Engineer: The target is the putative mRNA interferase YoeB from Bacteroidota: MDIIYYDEALADIEFWKKSGNKTIQKKIQQLIIAILKDPYEGIGKPEPLKHDLSSLWSRRINREHRIIYQILNDALHIHSLRGHYK

The starting nanobody, numbered sequentially along its chain, is: QVQLVESGGGSVQAGGSLRLSCAASGYRFIGYNIGWFRQAPGKEREGVAALFTILRIPYYADSVKGRFTVSLDNAKNTVYLQMNSLKPEDTALYYCAAVNVDVVDLEEVENMDYWGQGTQVTVSA

Folding the sequences together gives this model.
């Protein structure tokens, strides 16, 4: 399964890179690997975004940050890797 | 069978550039962390650079920051180490190594799952 990072997600990757926060970087990688194994169950409390027609999902990085993603056309689309959605 | 093969080593004068390649067979780099390590004669092996392949976040030893760049070409399943502004102290046998994504520290040399055989880099004054 290919991984596609949207523009916001690319900016978030750059933010986490500049932060030097290896703990959060590790967590994000672990979550993405978990999504690739099973997009809808696993670590990070996967939850669908209830009011979204595009079938977006969320997993928690920590209290303040989440991954927003979706599976589309056999690819993992990463929308954002920082902040809260909603 | 997983094999890592380094290439691109050679001799160069100080200030020159080389690009090392690490190609894998039997395994995909995406989803693994890749490290470049080097060992000079009479010294211990040391970490040089690493790449988180999922996020494509590079890490560098202080001695090479700003001079070396690590990258991944996923289509070719190959990791590169671009070495610019080379110095005689960069002379060493260079190895690539791969590990599951749970290990991301250059100082965790002993935890690498797979090693290449190495490629020699020699920098003359």
């Amino acid at each position: 399964m290919d991984i596609i990072y949207y523009d916001e997600a690319l900016a978030d990757i750059e933010f986490w890179k500049k932060s030097g926060n290896k703990t959060i970087q590790k967590k994000i990688q672990q979550l993405i690997i978990a999504i690739l194994k099973d997009p809808y169950e696993g670590i990070g409390k996967p939850e669908p975004l209830k009011h979204d027609l595009s079938s977006l999902w969320s997993r928690r990085i920590n209290r303040e940050h989440r991954i927003i993603y979706q599976i589309l056309n056999d690819a993992l689309h990463i929308h954002s890797l920082r902040g809260h959605y909603k | 069978q997983v094999q890592l093969v380094e290439s691109g080593g050679g001799s160069v004068q100080a200030g020159g550039s080389l690009r090392l390649s690490c190609a894998a067979s039997g395994y995909r780099f995406i989803g693994y962390n890749i490290g470049w390590f080097r060992q000079a004669p009479g010294k211990e092996r040391e970490g040089v650079a690493a790449l988180f392949t999922i996020l494509r976040i590079p890490y560098y030893a202080d001695s090479v920051k700003g001079r070396f760049t690590v990258s991944l070409d996923n289509a070719k399943n190959t990791v590169y180490l671009q070495m610019n502004s080379l110095k005689p102290e960069d002379t060493a046998l260079y190895y690539c190594a791969a590990v599951n994504v749970d290990v991301v520290d250059l100082e965790e040399v002993e935890n690498m799952d797979y090693w290449g055989q190495g490629t020699q880099v020699t920098v003359s004054a």

Analyst: All structures and binding outcomes here are computed predictions, not measurements.

Engineer: Is T53->V with V101->I a favourable change to the binder?

Analyst: Yes, it is predicted to be favourable, and both mutations carry forward. In CDR3, I101 keeps valine's contact with target I33 and adds Q29 and Q30. Position 53 in CDR2 only grazes target Q29 either way. The added packing may help, though neither mutation is tested alone.

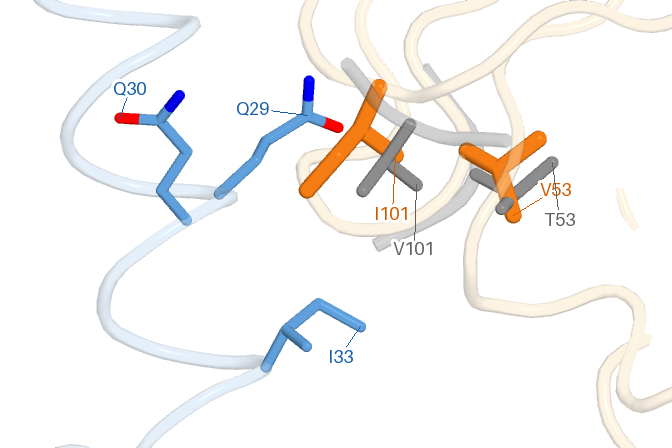
T53->V and V101->I with target Q29, Q30 and I33, showing old side chains in gray, new ones in orange and target residues in blue. Each close-up shows one of several predicted models, with close polar atoms joined by dashes; a bond that most other predictions lack is treated as absent in the text.

Engineer: Would V103->N with V104->E be expected to bind less well than the running best?

Analyst: Yes, weaker binding is predicted. Binder V104 rests against target K22 and K26, whereas E104 keeps only K26, without forming a salt bridge. Binder N103 merely brushes that lysine, and I101 loses target Q30.

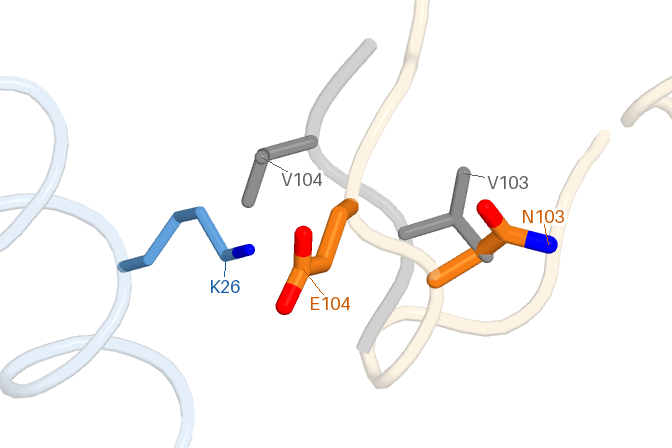
V103->N and V104->E with target K26.

Engineer: Does I54->L cost us anything?

Analyst: Yes, predicted binding drops. Leucine still lies against target Q29, I32 and I33, but binder residues 54 and 55 lose their backbone hydrogen bonds to Q29. The different branching may nudge CDR2 in this sequence.

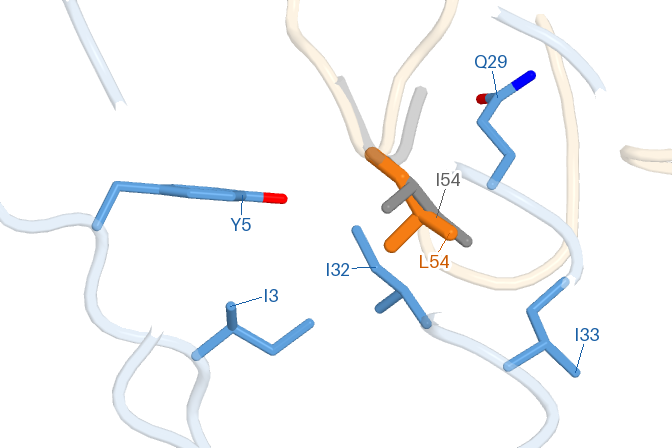
I54->L with target Y5, Q29, I32 and I33.

Engineer: Is G31->E in CDR1 favourable?

Analyst: No, it is computed to be unfavourable. Glycine skims target I33, while glutamate finds no lasting partner. Binder I54 also loses its hold on target Q29, suggesting an indirect disturbance of CDR2.

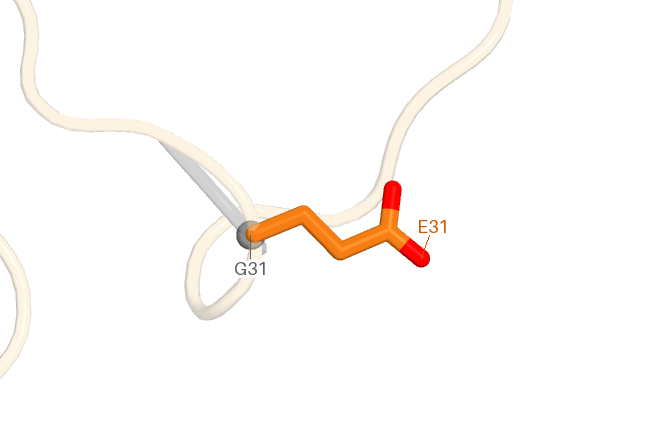
G31->E, with no target residue near enough to draw.

Engineer: Is weaker binding expected from I30->S with V104->L?

Analyst: Yes, that is the prediction. Serine gives up light contacts with target I3, I33 and L36, and the binder shifts, with L104 meeting target Q30 instead of K22 and K26. Binder F52 comes away from target K22 and Q25.

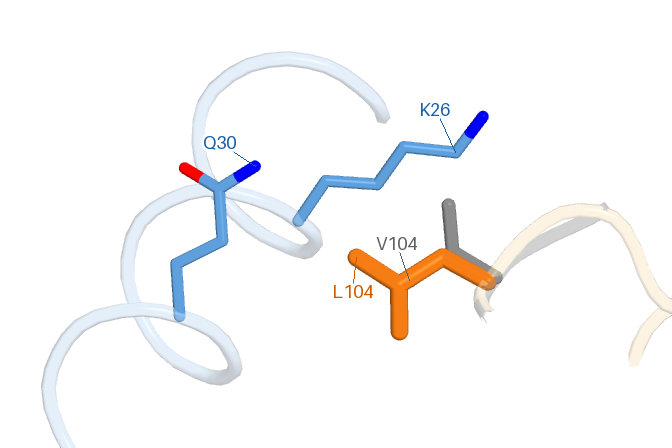
V104->L with target K26 and Q30.

Engineer: Is there a cost to L55->Y with Y59->I?

Analyst: Yes, a large predicted loss. Binder L55 nestles among target I13, Q25, I28 and Q29, and binder Y59 hydrogen-bonds to Q25. The mutant cannot be placed reliably. Tyrosine may crowd the first site, and isoleucine's side chain cannot supply that bond.

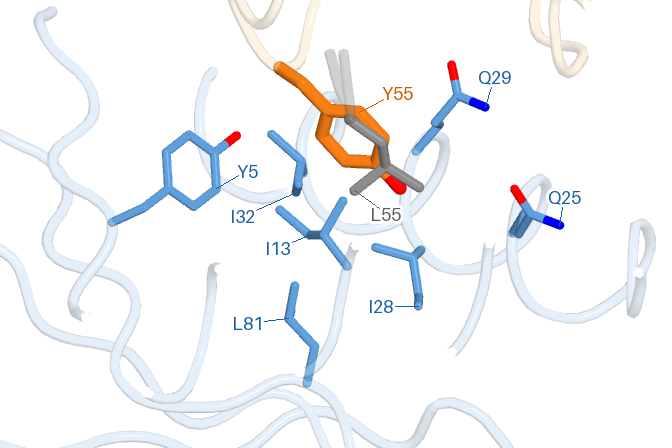
L55->Y with target I13, Q25, I28 and Q29.

Engineer: Is I54->Y with R56->Y predicted to favour binding?

Analyst: No, it is modelled as strongly unfavourable. Binder I54 sits against target I32 and I33, and binder R56 against target Y5. With two tyrosines, no trustworthy arrangement emerges, perhaps because the rings lack room.

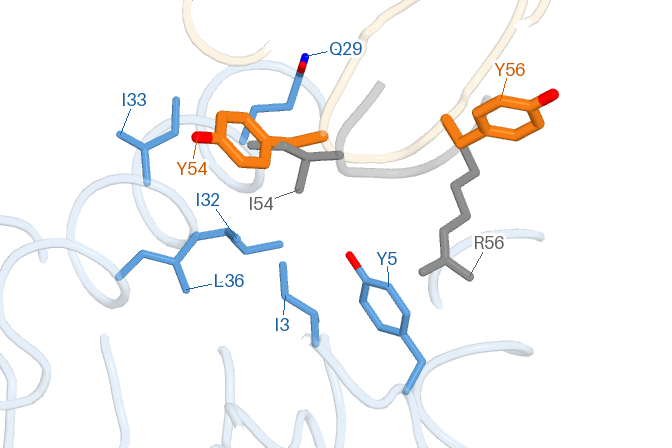
I54->Y and R56->Y with target Y5, Q29, I32 and I33.

Engineer: Would I101->M with D102->N be expected to weaken binding?

Analyst: Yes, much weaker binding is predicted. The binder moves, and residue 101 trades target Q29, Q30 and I33 for L36 and K37. The hydrogen bond from binder D102 to target Q30 also goes, and the new contacts apparently cannot compensate.

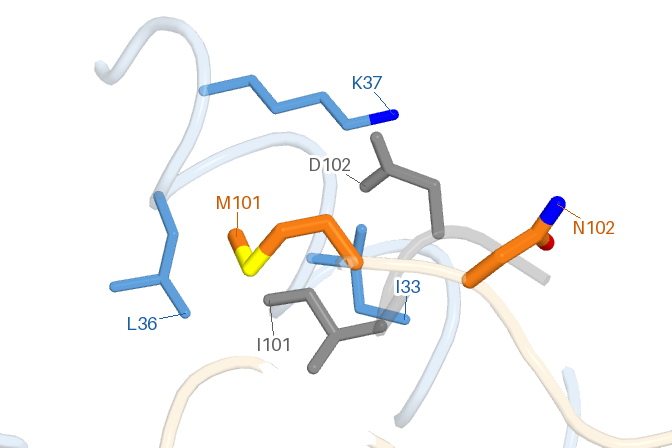
I101->M and D102->N with target I33, L36 and K37.

Engineer: Do we lose anything with L55->I and D102->A?

Analyst: Yes, predicted binding falls sharply, and the binder's placement becomes uncertain. Alanine cannot make aspartate's hydrogen bond to target Q30. Isoleucine branches nearer the backbone than leucine and may fit poorly against target I13 and I28.

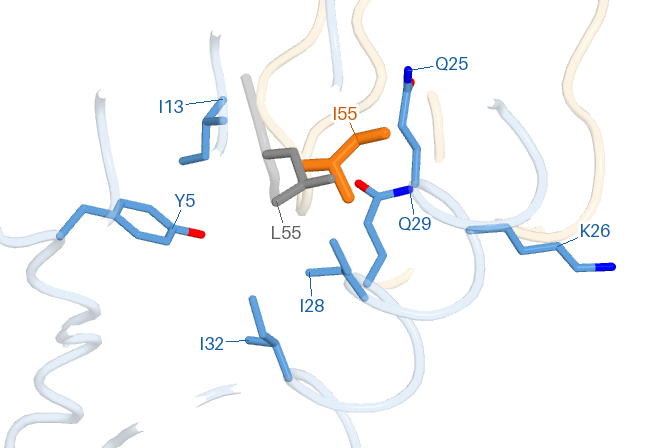
L55->I with target I13, Q25, I28 and Q29.

Engineer: Is F52->W with V104->D a favourable change?

Analyst: No, the prediction is unfavourable. Tryptophan adds target K26 to phenylalanine's contacts with K22, Q25 and Q29, and aspartate replaces valine's packing with a salt bridge to K26. However, binder N33 loses its hydrogen bond to target Q29, which may offset those additions.

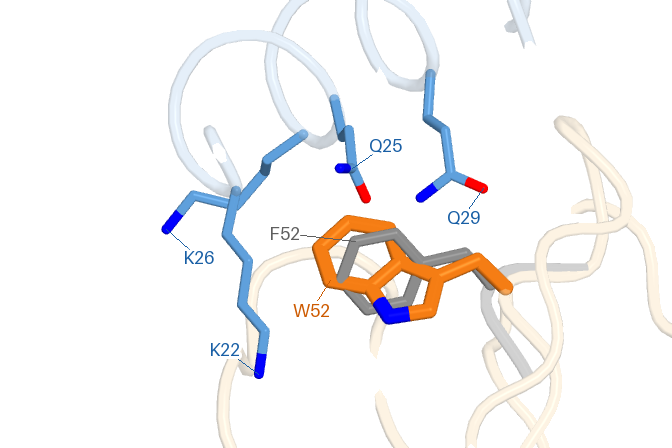
F52->W with target K22, Q25, K26 and Q29.

Engineer: Is poorer binding predicted for G31->I with D102->S?

Analyst: Yes, poorer binding is expected. Residue 31 still only grazes target I33, while serine drops the hydrogen bond to target Q30. Binder I54 and L55 also lose their backbone bonds to target Q29.

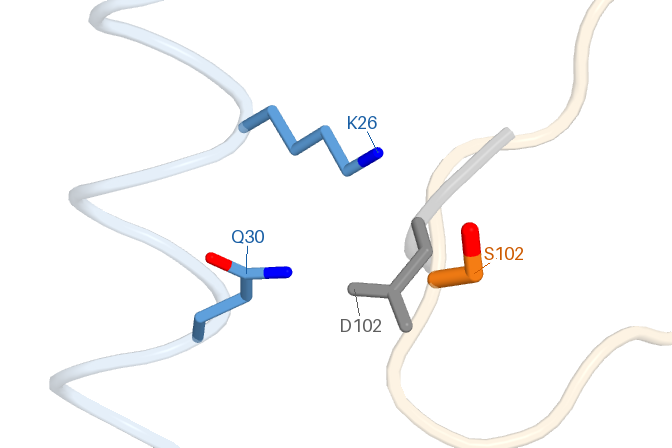
D102->S with target K26 and Q30.

Engineer: Does I54->L with D102->Q cost any predicted binding?

Analyst: Yes, computed binding declines. As with I54->L alone, two backbone bonds to target Q29 disappear. Glutamine, longer than aspartate and uncharged, brushes target Q30 without keeping the hydrogen bond.

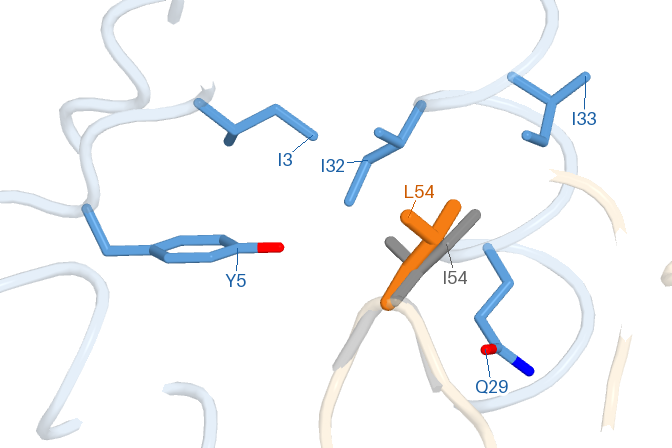
I54->L with target Y5, Q29, I32 and I33.

Engineer: Is N33->S with I54->Y helpful?

Analyst: No, it is predicted to be very harmful. Binder N33 and the I54 backbone both hydrogen-bond to target Q29, and the mutant has no dependable docking position. Serine may be too short, tyrosine too bulky, or both.

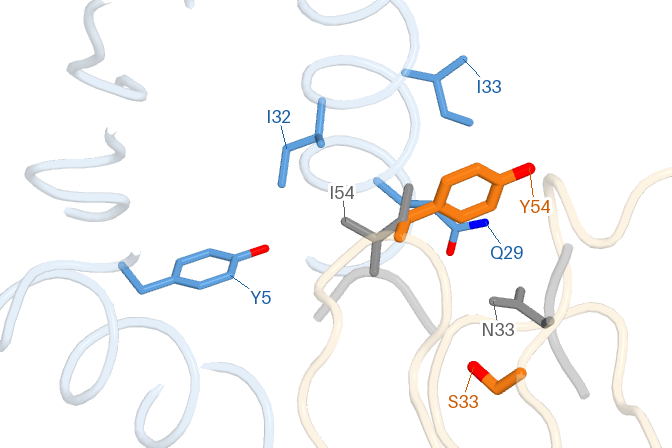
N33->S and I54->Y with target Y5, Q29, I32 and I33.

Engineer: Would I54->W alone be expected to bind less well?

Analyst: Yes, far weaker binding is predicted, with no convincing bound arrangement. Alongside both tyrosine mutants at this position, that suggests the site against target Q29, I32 and I33 cannot accommodate a large ring.

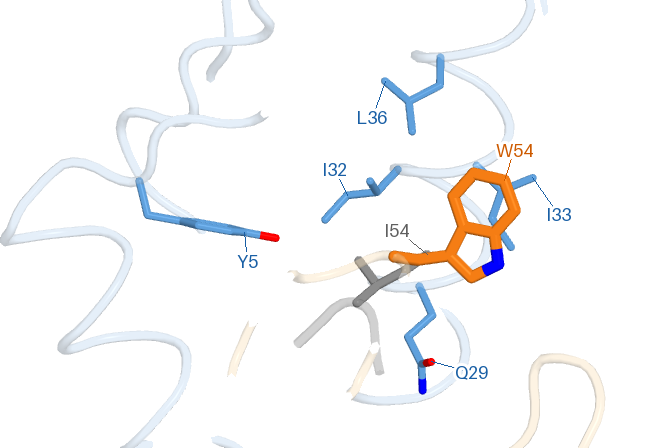
I54->W with target Y5, Q29, I32, I33 and L36.

Engineer: Is there a penalty for F52->H with V53->T?

Analyst: Yes, a heavy predicted one, and the mutant's position is unresolved. Binder F52 spreads across target K22, Q25 and Q29, which the smaller, more polar histidine may cover poorly. Binder V53 makes little contact, but its reversion could contribute too.

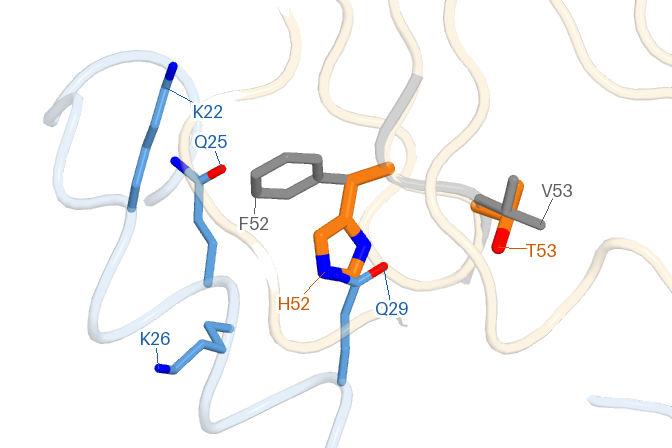
F52->H and V53->T with target K22, Q25, K26 and Q29.

Engineer: Is I54->L with V104->E favourable?

Analyst: Yes, it is predicted to be favourable and becomes the running best. Binder E104 keeps valine's packing against target K22 and K26, adding a salt bridge to K26 and a hydrogen bond to T23. Binder L54 retains isoleucine's contacts, including the backbone bond to target Q29. Since I54->L alone fares worse, glutamate appears to make the difference here. Yet it forms no salt bridge when paired with V103->N, so its value seems to depend on context.

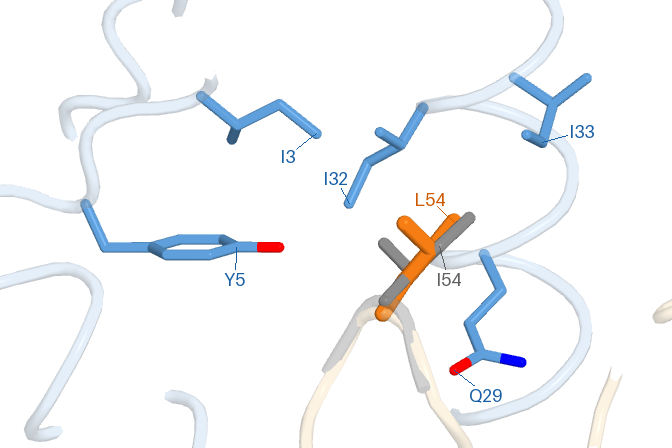
I54->L with target Y5, Q29, I32 and I33.

Engineer: Is P58->I with Y59->W predicted to bind less well than that running best?

Analyst: Yes, much weaker binding is expected. Residue 58 loses target K17, and tryptophan only skims target K22, without tyrosine's hydrogen bond to Q25. Removing the rigid proline may also loosen CDR2.

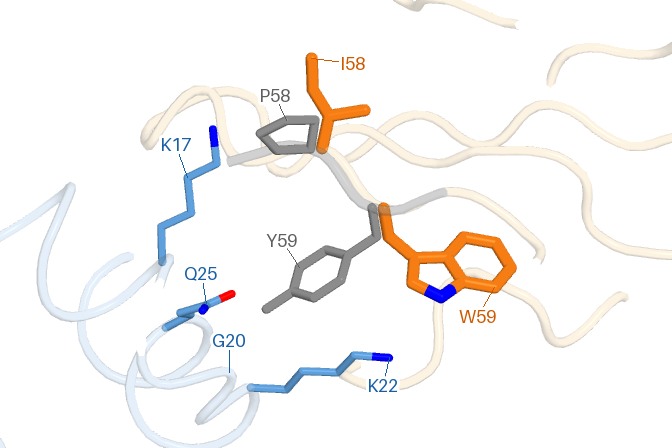
P58->I and Y59->W with target K17, G20, K22 and Q25.

Engineer: Does F52->W with L55->I cost us anything?

Analyst: Yes, a great deal of modelled binding. Residue 52 loses target K22 and Q25, while residue 55 loses target I13, I28 and Q29, keeping only Q25. Both new side chains are hydrophobic, so shape is the likelier problem.

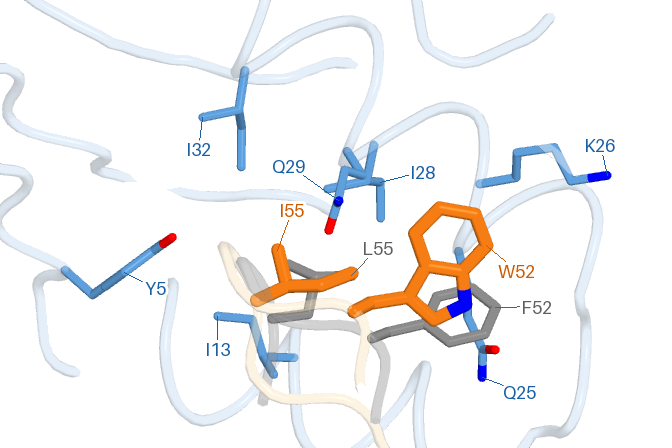
F52->W and L55->I with target I13, Q25, K26, I28 and Q29.

Engineer: Is E107->L in CDR3 favourable?

Analyst: Yes, predicted binding improves, and the mutation is kept. Glutamate forms a salt bridge with target K22, whereas leucine has no persistent target contact, so the contacts do not explain the gain.

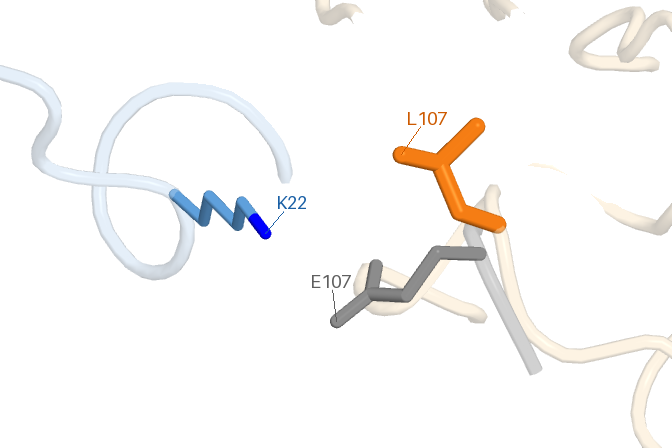
E107->L with target K22.

Engineer: Which design comes out best overall?

Analyst: The one carrying T53->V, I54->L, V101->I, V104->E and E107->L. It is predicted to bind far better than the start, with a confidently modelled interface: QVQLVESGGGSVQAGGSLRLSCAASGYRFIGYNIGWFRQAPGKEREGVAALFVLLRIPYYADSVKGRFTVSLDNAKNTVYLQMNSLKPEDTALYYCAAVNIDVEDLLEVENMDYWGQGTQVTVSA

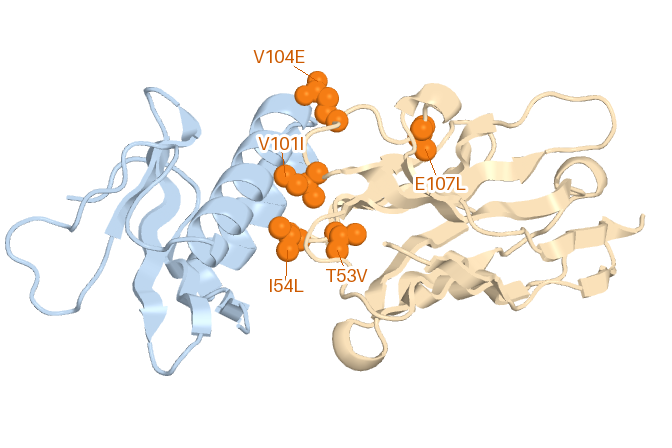
The final complex, with the target pale blue, the binder pale orange and side chains that differ from the start as orange spheres.

Engineer: What does this target want from a binder?

Analyst: The predictions favour a CDR2 closely fitted to the target's helices. That means binder F52 across target K22, Q25, K26 and Q29, a medium aliphatic residue at binder 54 against target I32 and I33, and binder L55 against target I13 and I28. Binder I57, P58 and Y59 extend the patch over target K17, K22 and Q25. Target Q29 is a hydrogen-bonding hub for binder N33 and the CDR2 backbone.

In CDR3, they favour isoleucine at 101 against target I33, aspartate at 102 bonded to target Q30, and, alongside binder L54, glutamate at 104 paired with target K26. Leucine is preferred to glutamate at binder 107, for unclear reasons.

They disfavour large rings at binder 54 and glutamate at 31. Every mutant replacing binder F52, L55, P58, Y59 or D102 also fares worse, although each carries two mutations, so the blame is uncertain. Avoid adding contacts at the expense of the hydrogen bonds to target Q29.